Q: The target is a DUF91 domain-containing protein from Candidatus Woesearchaeota archaeon, possibly just one domain of it, and the binder is a nanobody.

Target sequence: MYVEELSSIIEDEYDFVLRNIPIYSKRNRLVGEIDLMGIKDDKIDVYEVKCSHRIVKAQKQLKKIKKYYKDKVRNTFFFCGESGALLSV

Starting nanobody: QVQLVESGGALVQPGGSLRLSCAASGFTISGYFFRWYRQAPGKEREWVAGMFSDSSQTSYEDSVKGRFTISRDDARNTVYLQMNSLKPEDTAVYYCNVFGPPTYWGQGTQVTVSS

The predicted pose of the binder on its target:
Amino acid sequence: MYVEELSSIIEDEYDFVLRNIPIYSKRNRLVGEIDLMGIKDDKIDVYEVKCSHRIVKAQKQLKKIKKYYKDKVRNTFFFCGESGALLSV
Amino acid sequence: QVQLVESGGALVQPGGSLRLSCAASGFTISGYFFRWYRQAPGKEREWVAGMFSDSSQTSYEDSVKGRFTISRDDARNTVYLQMNSLKPEDTAVYYCNVFGPPTYWGQGTQVTVSS
Repeated sequence: MYVEELSSIIEDEYDFVLRNIPIYSKRNRLVGEIDLMGIKDDKIDVYEVKCSHRIVKAQKQLKKIKKYYKDKVRNTFFFCGESGALLSV
Repeated sequence: QVQLVESGGALVQPGGSLRLSCAASGFTISGYFFRWYRQAPGKEREWVAGMFSDSSQTSYEDSVKGRFTISRDDARNTVYLQMNSLKPEDTAVYYCNVFGPPTYWGQGTQVTVSS
């Protein structure tokens, strides 16, 4: 629900906005999932979406995503669905 | 070794259709983001279409919406760009790309639309 709402708000900023994107290891094992990702050119912005202010959990998940995509990651955000807050993290 | 090979580029009349193919080798296409770019003479390369291969999540540049369709064939490990209602402004070298760590590009295939 909150992911779809955020997606519609940001979609004009990107070439491609994607939801629920799995991340796999070199051994093809699931190691994480991206709630919302915007792709433009050769960079991505990554959004972690929670119902409440669970920023510590979001930051841990975002660290995994940054480790996987490395220099492709431009910005990482946390979105709190209850408050509507969008924080750069 | 990862390789992307585009094919299907041709000379075609305005209003015609072409299907471009992007054959992948060295990896399975499932779980990857595929993109088509094009570059017209004297212009910067521009994004045309994108697809996450595991789902129906696709997106298109505004000028090609309704005319171009990106798709895949898992058995052939190939991504396609079906181009309908072609216009002279679609004339370009078309590149297929897989986005990820790392990003890979094909060598391109020439599409020419002229009356």

What is the site like?

A: The target's strands present hydrophobic F16, L18, I21, M37, I39 and I44. Beside them lie helical Y68 and Y69 and the charged loop residues D41, D42 and K72. All structures and binding outcomes here are computed, not measured. Numbering runs sequentially along each chain, without an antibody scheme.

Q: The first trial is S55→E, in the binder's CDR2. What happens?

A: S55 has no steady target contact, yet the mutant ranks worse than the start. It has no reliable binding pose, and the contacts do not explain why.

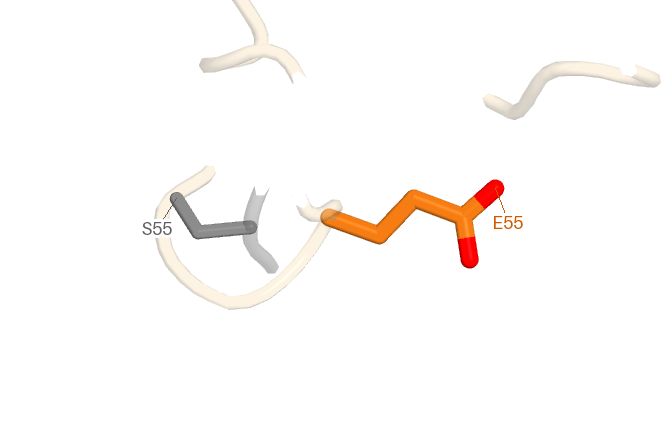
S55→E, with no target residue close enough to draw; close-ups show old side chains in gray, new ones in orange and target residues in blue. Only one of the repeated predictions is pictured each time, with dashes for its possible hydrogen bonds; the text goes by what most predictions agree on, which may be fewer bonds.

Q: What about Y32→E in CDR1?

A: Y32 also lacks a steady contact. Predicted binding is stronger, and this becomes the current lead. E32 makes no steady contact either, and binder R35 loses its salt bridge to target D42, so the contacts leave the gain unexplained.

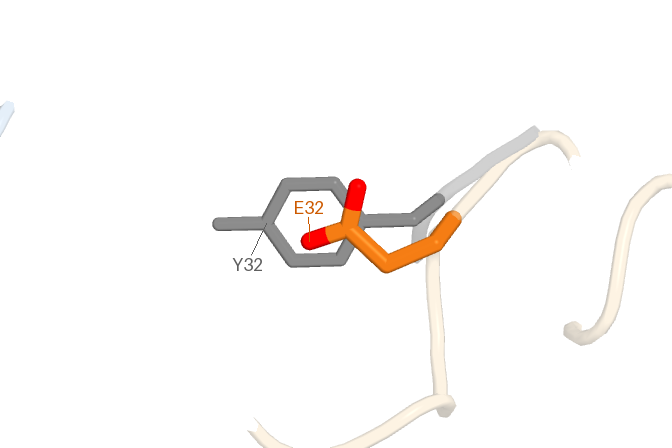
Y32→E, with no target residue near enough to be shown.

Q: With E32 carried forward, how does S59→R fare?

A: S59, in CDR2, hydrogen-bonds to the backbone of target D15 and rests against F16. The mutation is predicted to be deleterious. R59 still meets F16 but loses the hydrogen bond, perhaps because its polar tip lies too far out.

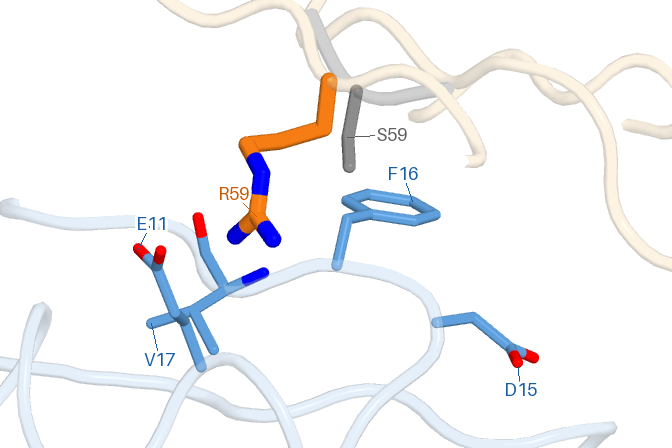
S59→R with target E11, D15, F16 and V17.

Q: And G50→W + F99→V + G100→Y?

A: G50 in CDR2 grazes target F16. In CDR3, F99 lies against target D42, I44, Y69 and K72, while G100 brushes K72. This variant ranks far lower, with no dependable pose. Enlarging both glycines may crowd the interface while valine leaves a gap, but their effects cannot be separated.

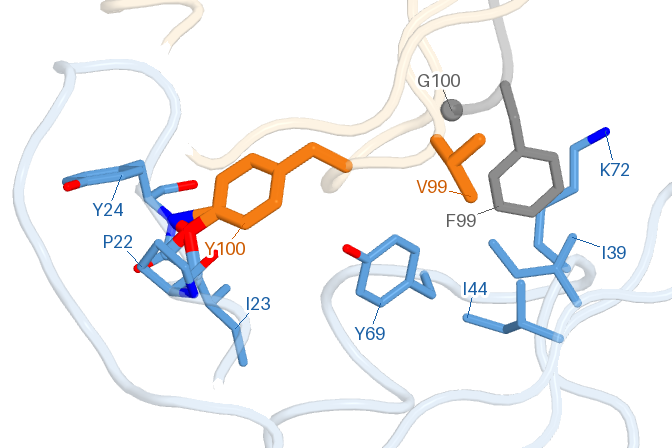
F99→V + G100→Y near target I39, I44, Y69 and K72.

Q: What does S59→N do?

A: It replaces the serine that meets target F16 and the D15 backbone, and is predicted to be neutral, so the current lead stays. N59 keeps both interactions, and binder F52 picks up target L18. A short polar side chain seems able to do serine's job.

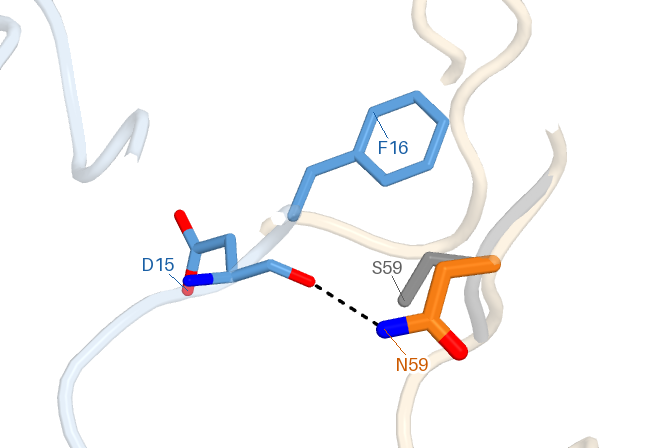
S59→N beside target D15 and F16.

Q: How does G50→A compare?

A: The glycine only skims target F16, and with alanine predicted binding is weaker. A50 packs against F16, and the salt bridge from binder R35 to target D42 returns. More contact is not necessarily better: even a methyl group may keep the surfaces from settling together.

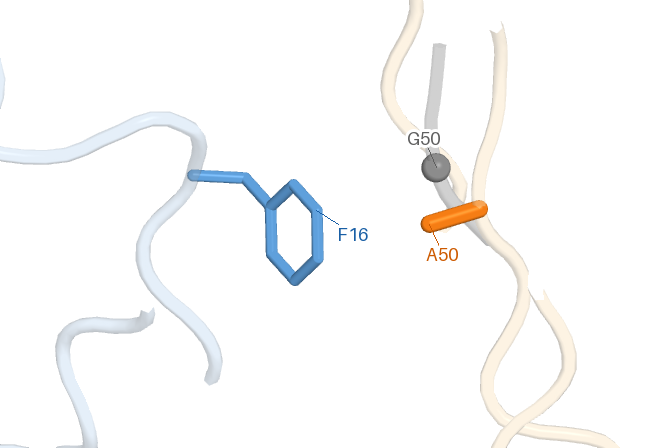
G50→A next to target F16.

Q: And G50→K?

A: Lysine in place of the glycine by target F16 ranks far worse. No convincing pose emerges, plausibly because a long, charged side chain has no room against that aromatic ring.

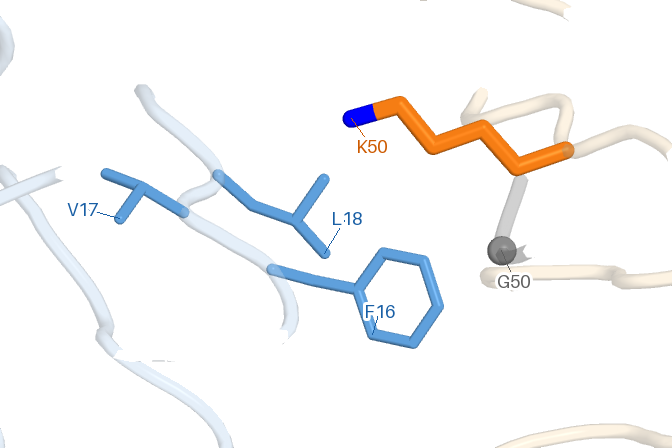
G50→K with target F16, V17 and L18.

Q: What about the opposite charge, G50→E?

A: Again the glycine's light touch on target F16 is replaced, and predicted binding is much weaker. The pose is uncertain here too. Since both charges fare poorly, bulk or the cost of burying a charge probably matters more than its sign.

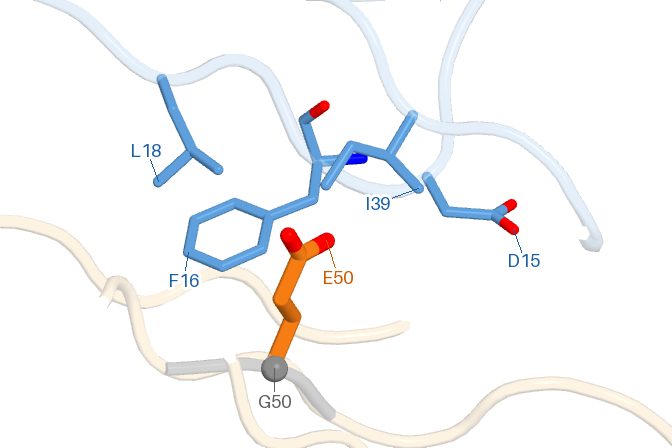
G50→E laid onto the earlier design's pose, with target D15, F16, L18 and I39.

Q: What comes of F33→I + F52→Y + S55→E?

A: F33 in CDR1 sits against target L18, I21 and M37, F52 in CDR2 against I21 and P22, and S55 has no steady partner. The combination ranks higher and becomes the current lead. I33 now meets target F16, L18 and I39, Y52 covers L18 and I21, and binder Q57 gains packing against R19. E55 makes no steady contact. The hydrophobic surfaces may fit together better, though this trial cannot credit any one mutation. All three carry forward, including the glutamate that ranks worse alone in the starting design.

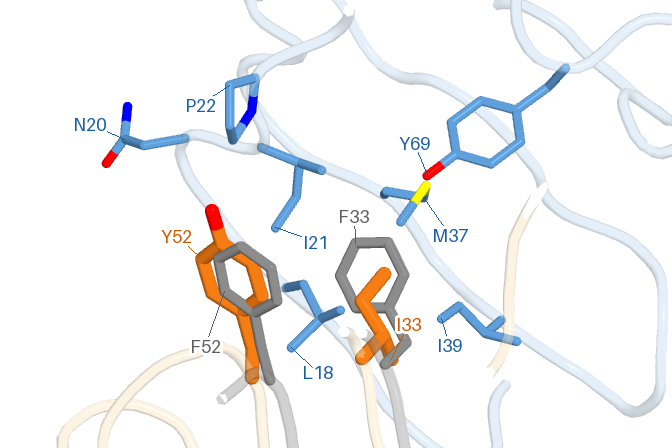
F33→I + F52→Y near target L18, I21, P22, M37 and I39.

Q: From there, what about R35→N + Y52→T + F99→E?

A: R35 in CDR1 hydrogen-bonds to the backbone of target D41, and Y52 covers L18 and I21. F99 nestles among target I39, D42, I44, Y69 and K72. The set is predicted to be strongly deleterious and yields no trustworthy pose. Removing both rings, shortening the arginine and placing an acid near D42 could each contribute.

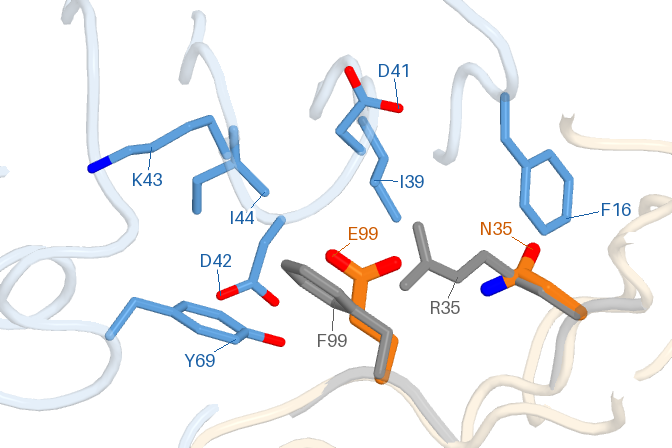
R35→N + F99→E laid onto the earlier design's pose, near target I39, D41, D42 and I44.

Q: And I33→L + F34→L + F99→Y?

A: I33 contacts target F16, L18 and I39, its CDR1 neighbor F34 grazes F16, and F99 occupies the patch around I44 and Y69. The variant ranks much lower, without a reliable pose. These substitutions are chemically conservative, so exact shape may matter, but which is responsible is unknown.

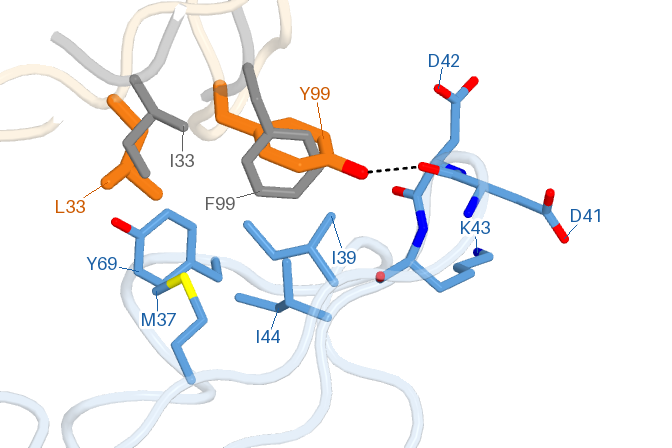
I33→L + F99→Y near target M37, I39, D42, I44 and Y69.

Q: What does P102→D do in CDR3?

A: P102 has no steady target contact. The mutant ranks about the same and is not kept. D102 just reaches target K72, while binder F99 loses contact with Y69. Any attraction to the lysine may be small or offset by that loss.

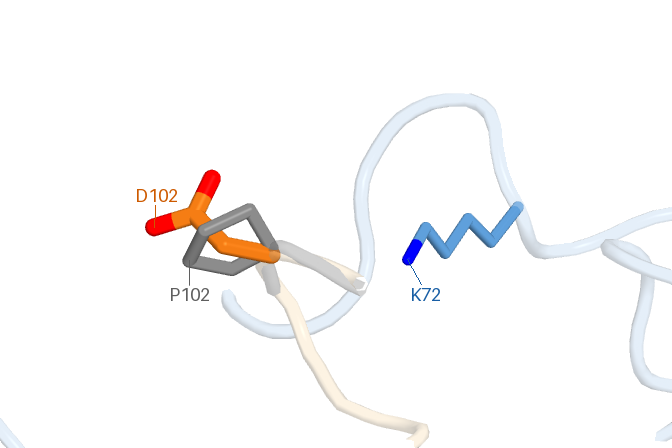
P102→D beside target K72.

Q: How about R35→F + F99→H + P101→Y?

A: R35 bonds to the target's D41 backbone, F99 sits by I44 and Y69, and P101 in CDR3 leans on Y68 and Y69. Predicted binding is far weaker, and no pose is well supported. Phenylalanine cannot supply arginine's hydrogen bond, histidine is more polar than the ring it replaces, and tyrosine may reshape the loop. Any of these could matter.

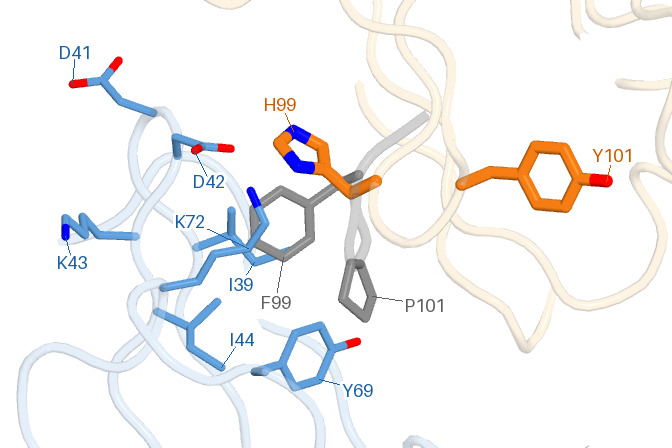
F99→H + P101→Y laid onto the earlier design's pose, near target D42, I44, Y69 and K72.

Q: What if the original residue returns, with I33→F?

A: I33 lies against target F16, L18 and I39, and the reversal ranks worse. F33 goes back to L18, I21 and M37, and binder Q57 no longer packs against R19. This isolates position 33: in the current lead, isoleucine is favored, probably because its compact, branched shape fits toward F16 and I39.

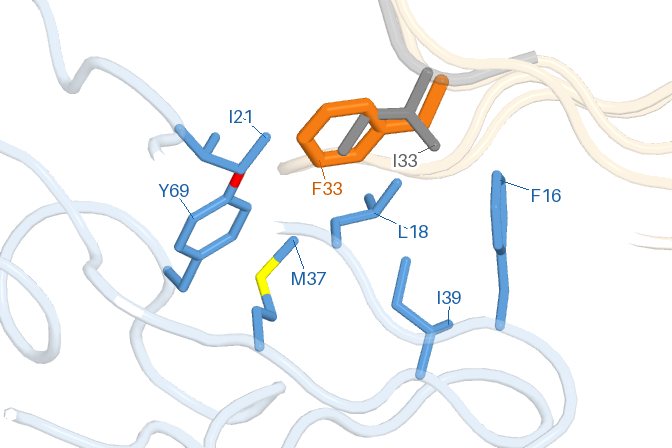
I33→F among target F16, L18, I21, M37 and I39.

Q: And T103→S in CDR3?

A: T103 hydrogen-bonds to target D42 and K72. The mutation is predicted to be neutral, and the current lead is unchanged. S103 only brushes K72, and binder Q57 loses its packing on target R19. The threonine's hydrogen bonds therefore seem dispensable, perhaps because water can satisfy those charged groups instead.

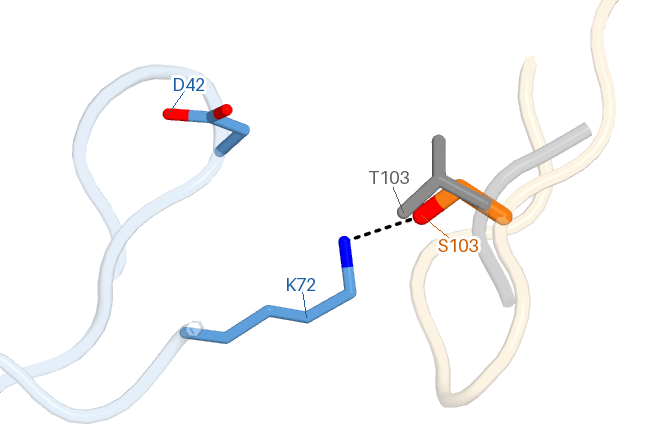
T103→S with target D42 and K72.

Q: What happens with I33→V + F99→W + G100→S?

A: I33 meets target F16, L18 and I39; F99 meets I39, D42, I44, Y69 and K72; and G100 skims Y69 and K72. The result ranks far lower. V33 and W99 both lose I39, although W99 adds M37 and a hydrogen bond to the D42 backbone. S100 grazes only K72, and binder Q57 stops packing against target R19. Leaving I39 less well covered may outweigh the new contacts, but no mutation is isolated.

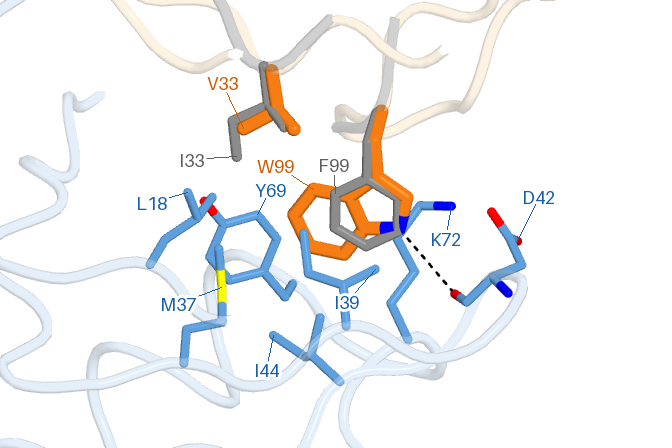
I33→V + F99→W near target L18, M37, I39, D42 and I44.

Q: How does I33→W + R35→K + G50→M fare?

A: I33 sits on the target's hydrophobic strands, R35 bonds to its D41 backbone, and G50 lightly touches F16. Together the mutations are predicted to be highly deleterious, leaving no credible pose. Tryptophan and methionine may overfill the space near F16, and lysine may not reproduce arginine's bonding geometry.

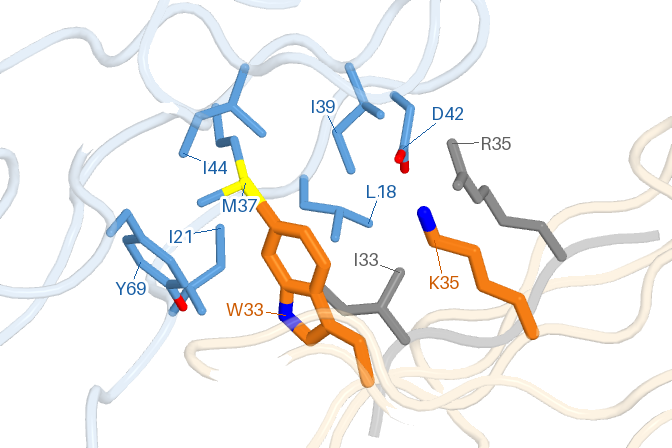
I33→W + R35→K near target L18, I21, M37, I39 and D42.

Q: And G50→D?

A: Replacing the glycine that skims target F16 with aspartate ranks far worse, and the pose is again unresolved. Even a short acid probably crowds F16, and it may also be repelled by target D15.

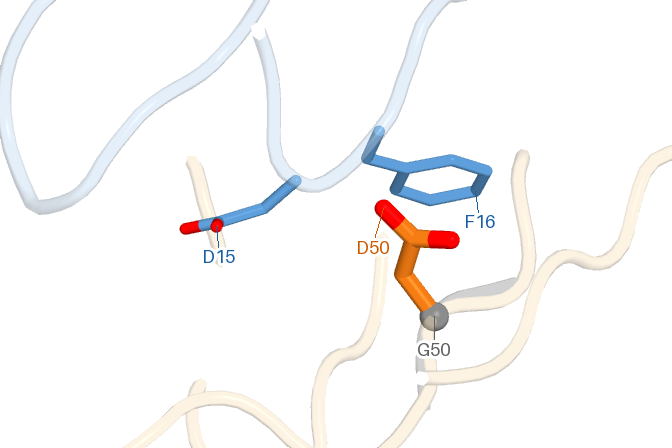
G50→D laid onto the earlier design's pose, with target D15 and F16.

Q: Which design is best overall?

A: The one carrying Y32→E + F33→I + F52→Y + S55→E. It ranks far better than the start, and its predicted interface is moderately confident.

Final nanobody: QVQLVESGGALVQPGGSLRLSCAASGFTISGEIFRWYRQAPGKEREWVAGMYSDESQTSYEDSVKGRFTISRDDARNTVYLQMNSLKPEDTAVYYCNVFGPPTYWGQGTQVTVSS

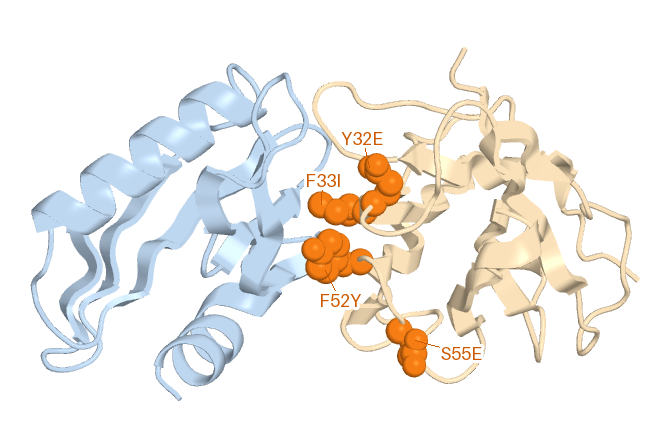
The final complex, with the target in pale blue, the binder in pale orange and side chains that differ from the start as orange spheres.

Q: What does this target want from a binder?

A: The predictions favor closely fitted hydrophobic packing. Binder I33 covers target F16, L18 and I39, and is preferred to phenylalanine. Aromatic Y52 covers L18 and I21. F99 fills the patch around I39, I44 and Y69, with P101 against Y68 and Y69. Every variant replacing F99 ranks far lower, though each also carries other mutations.

Around these, binder R35 and Q57 hydrogen-bond to the target backbone at D41 and R19, and framework W47 rests on D15. Position 59 suits a short polar residue, serine or asparagine, over arginine, although the final S59 shows only packing against F16. The tested changes at 102 and 103 make little difference. E32 helps for reasons the contacts do not reveal, and E55 has no demonstrated benefit of its own.

Above all, the predictions favor glycine at binder position 50, facing target F16. Avoid a side chain there, especially a charged one, and avoid giving up hydrophobic fit just to gain a hydrogen bond or salt bridge.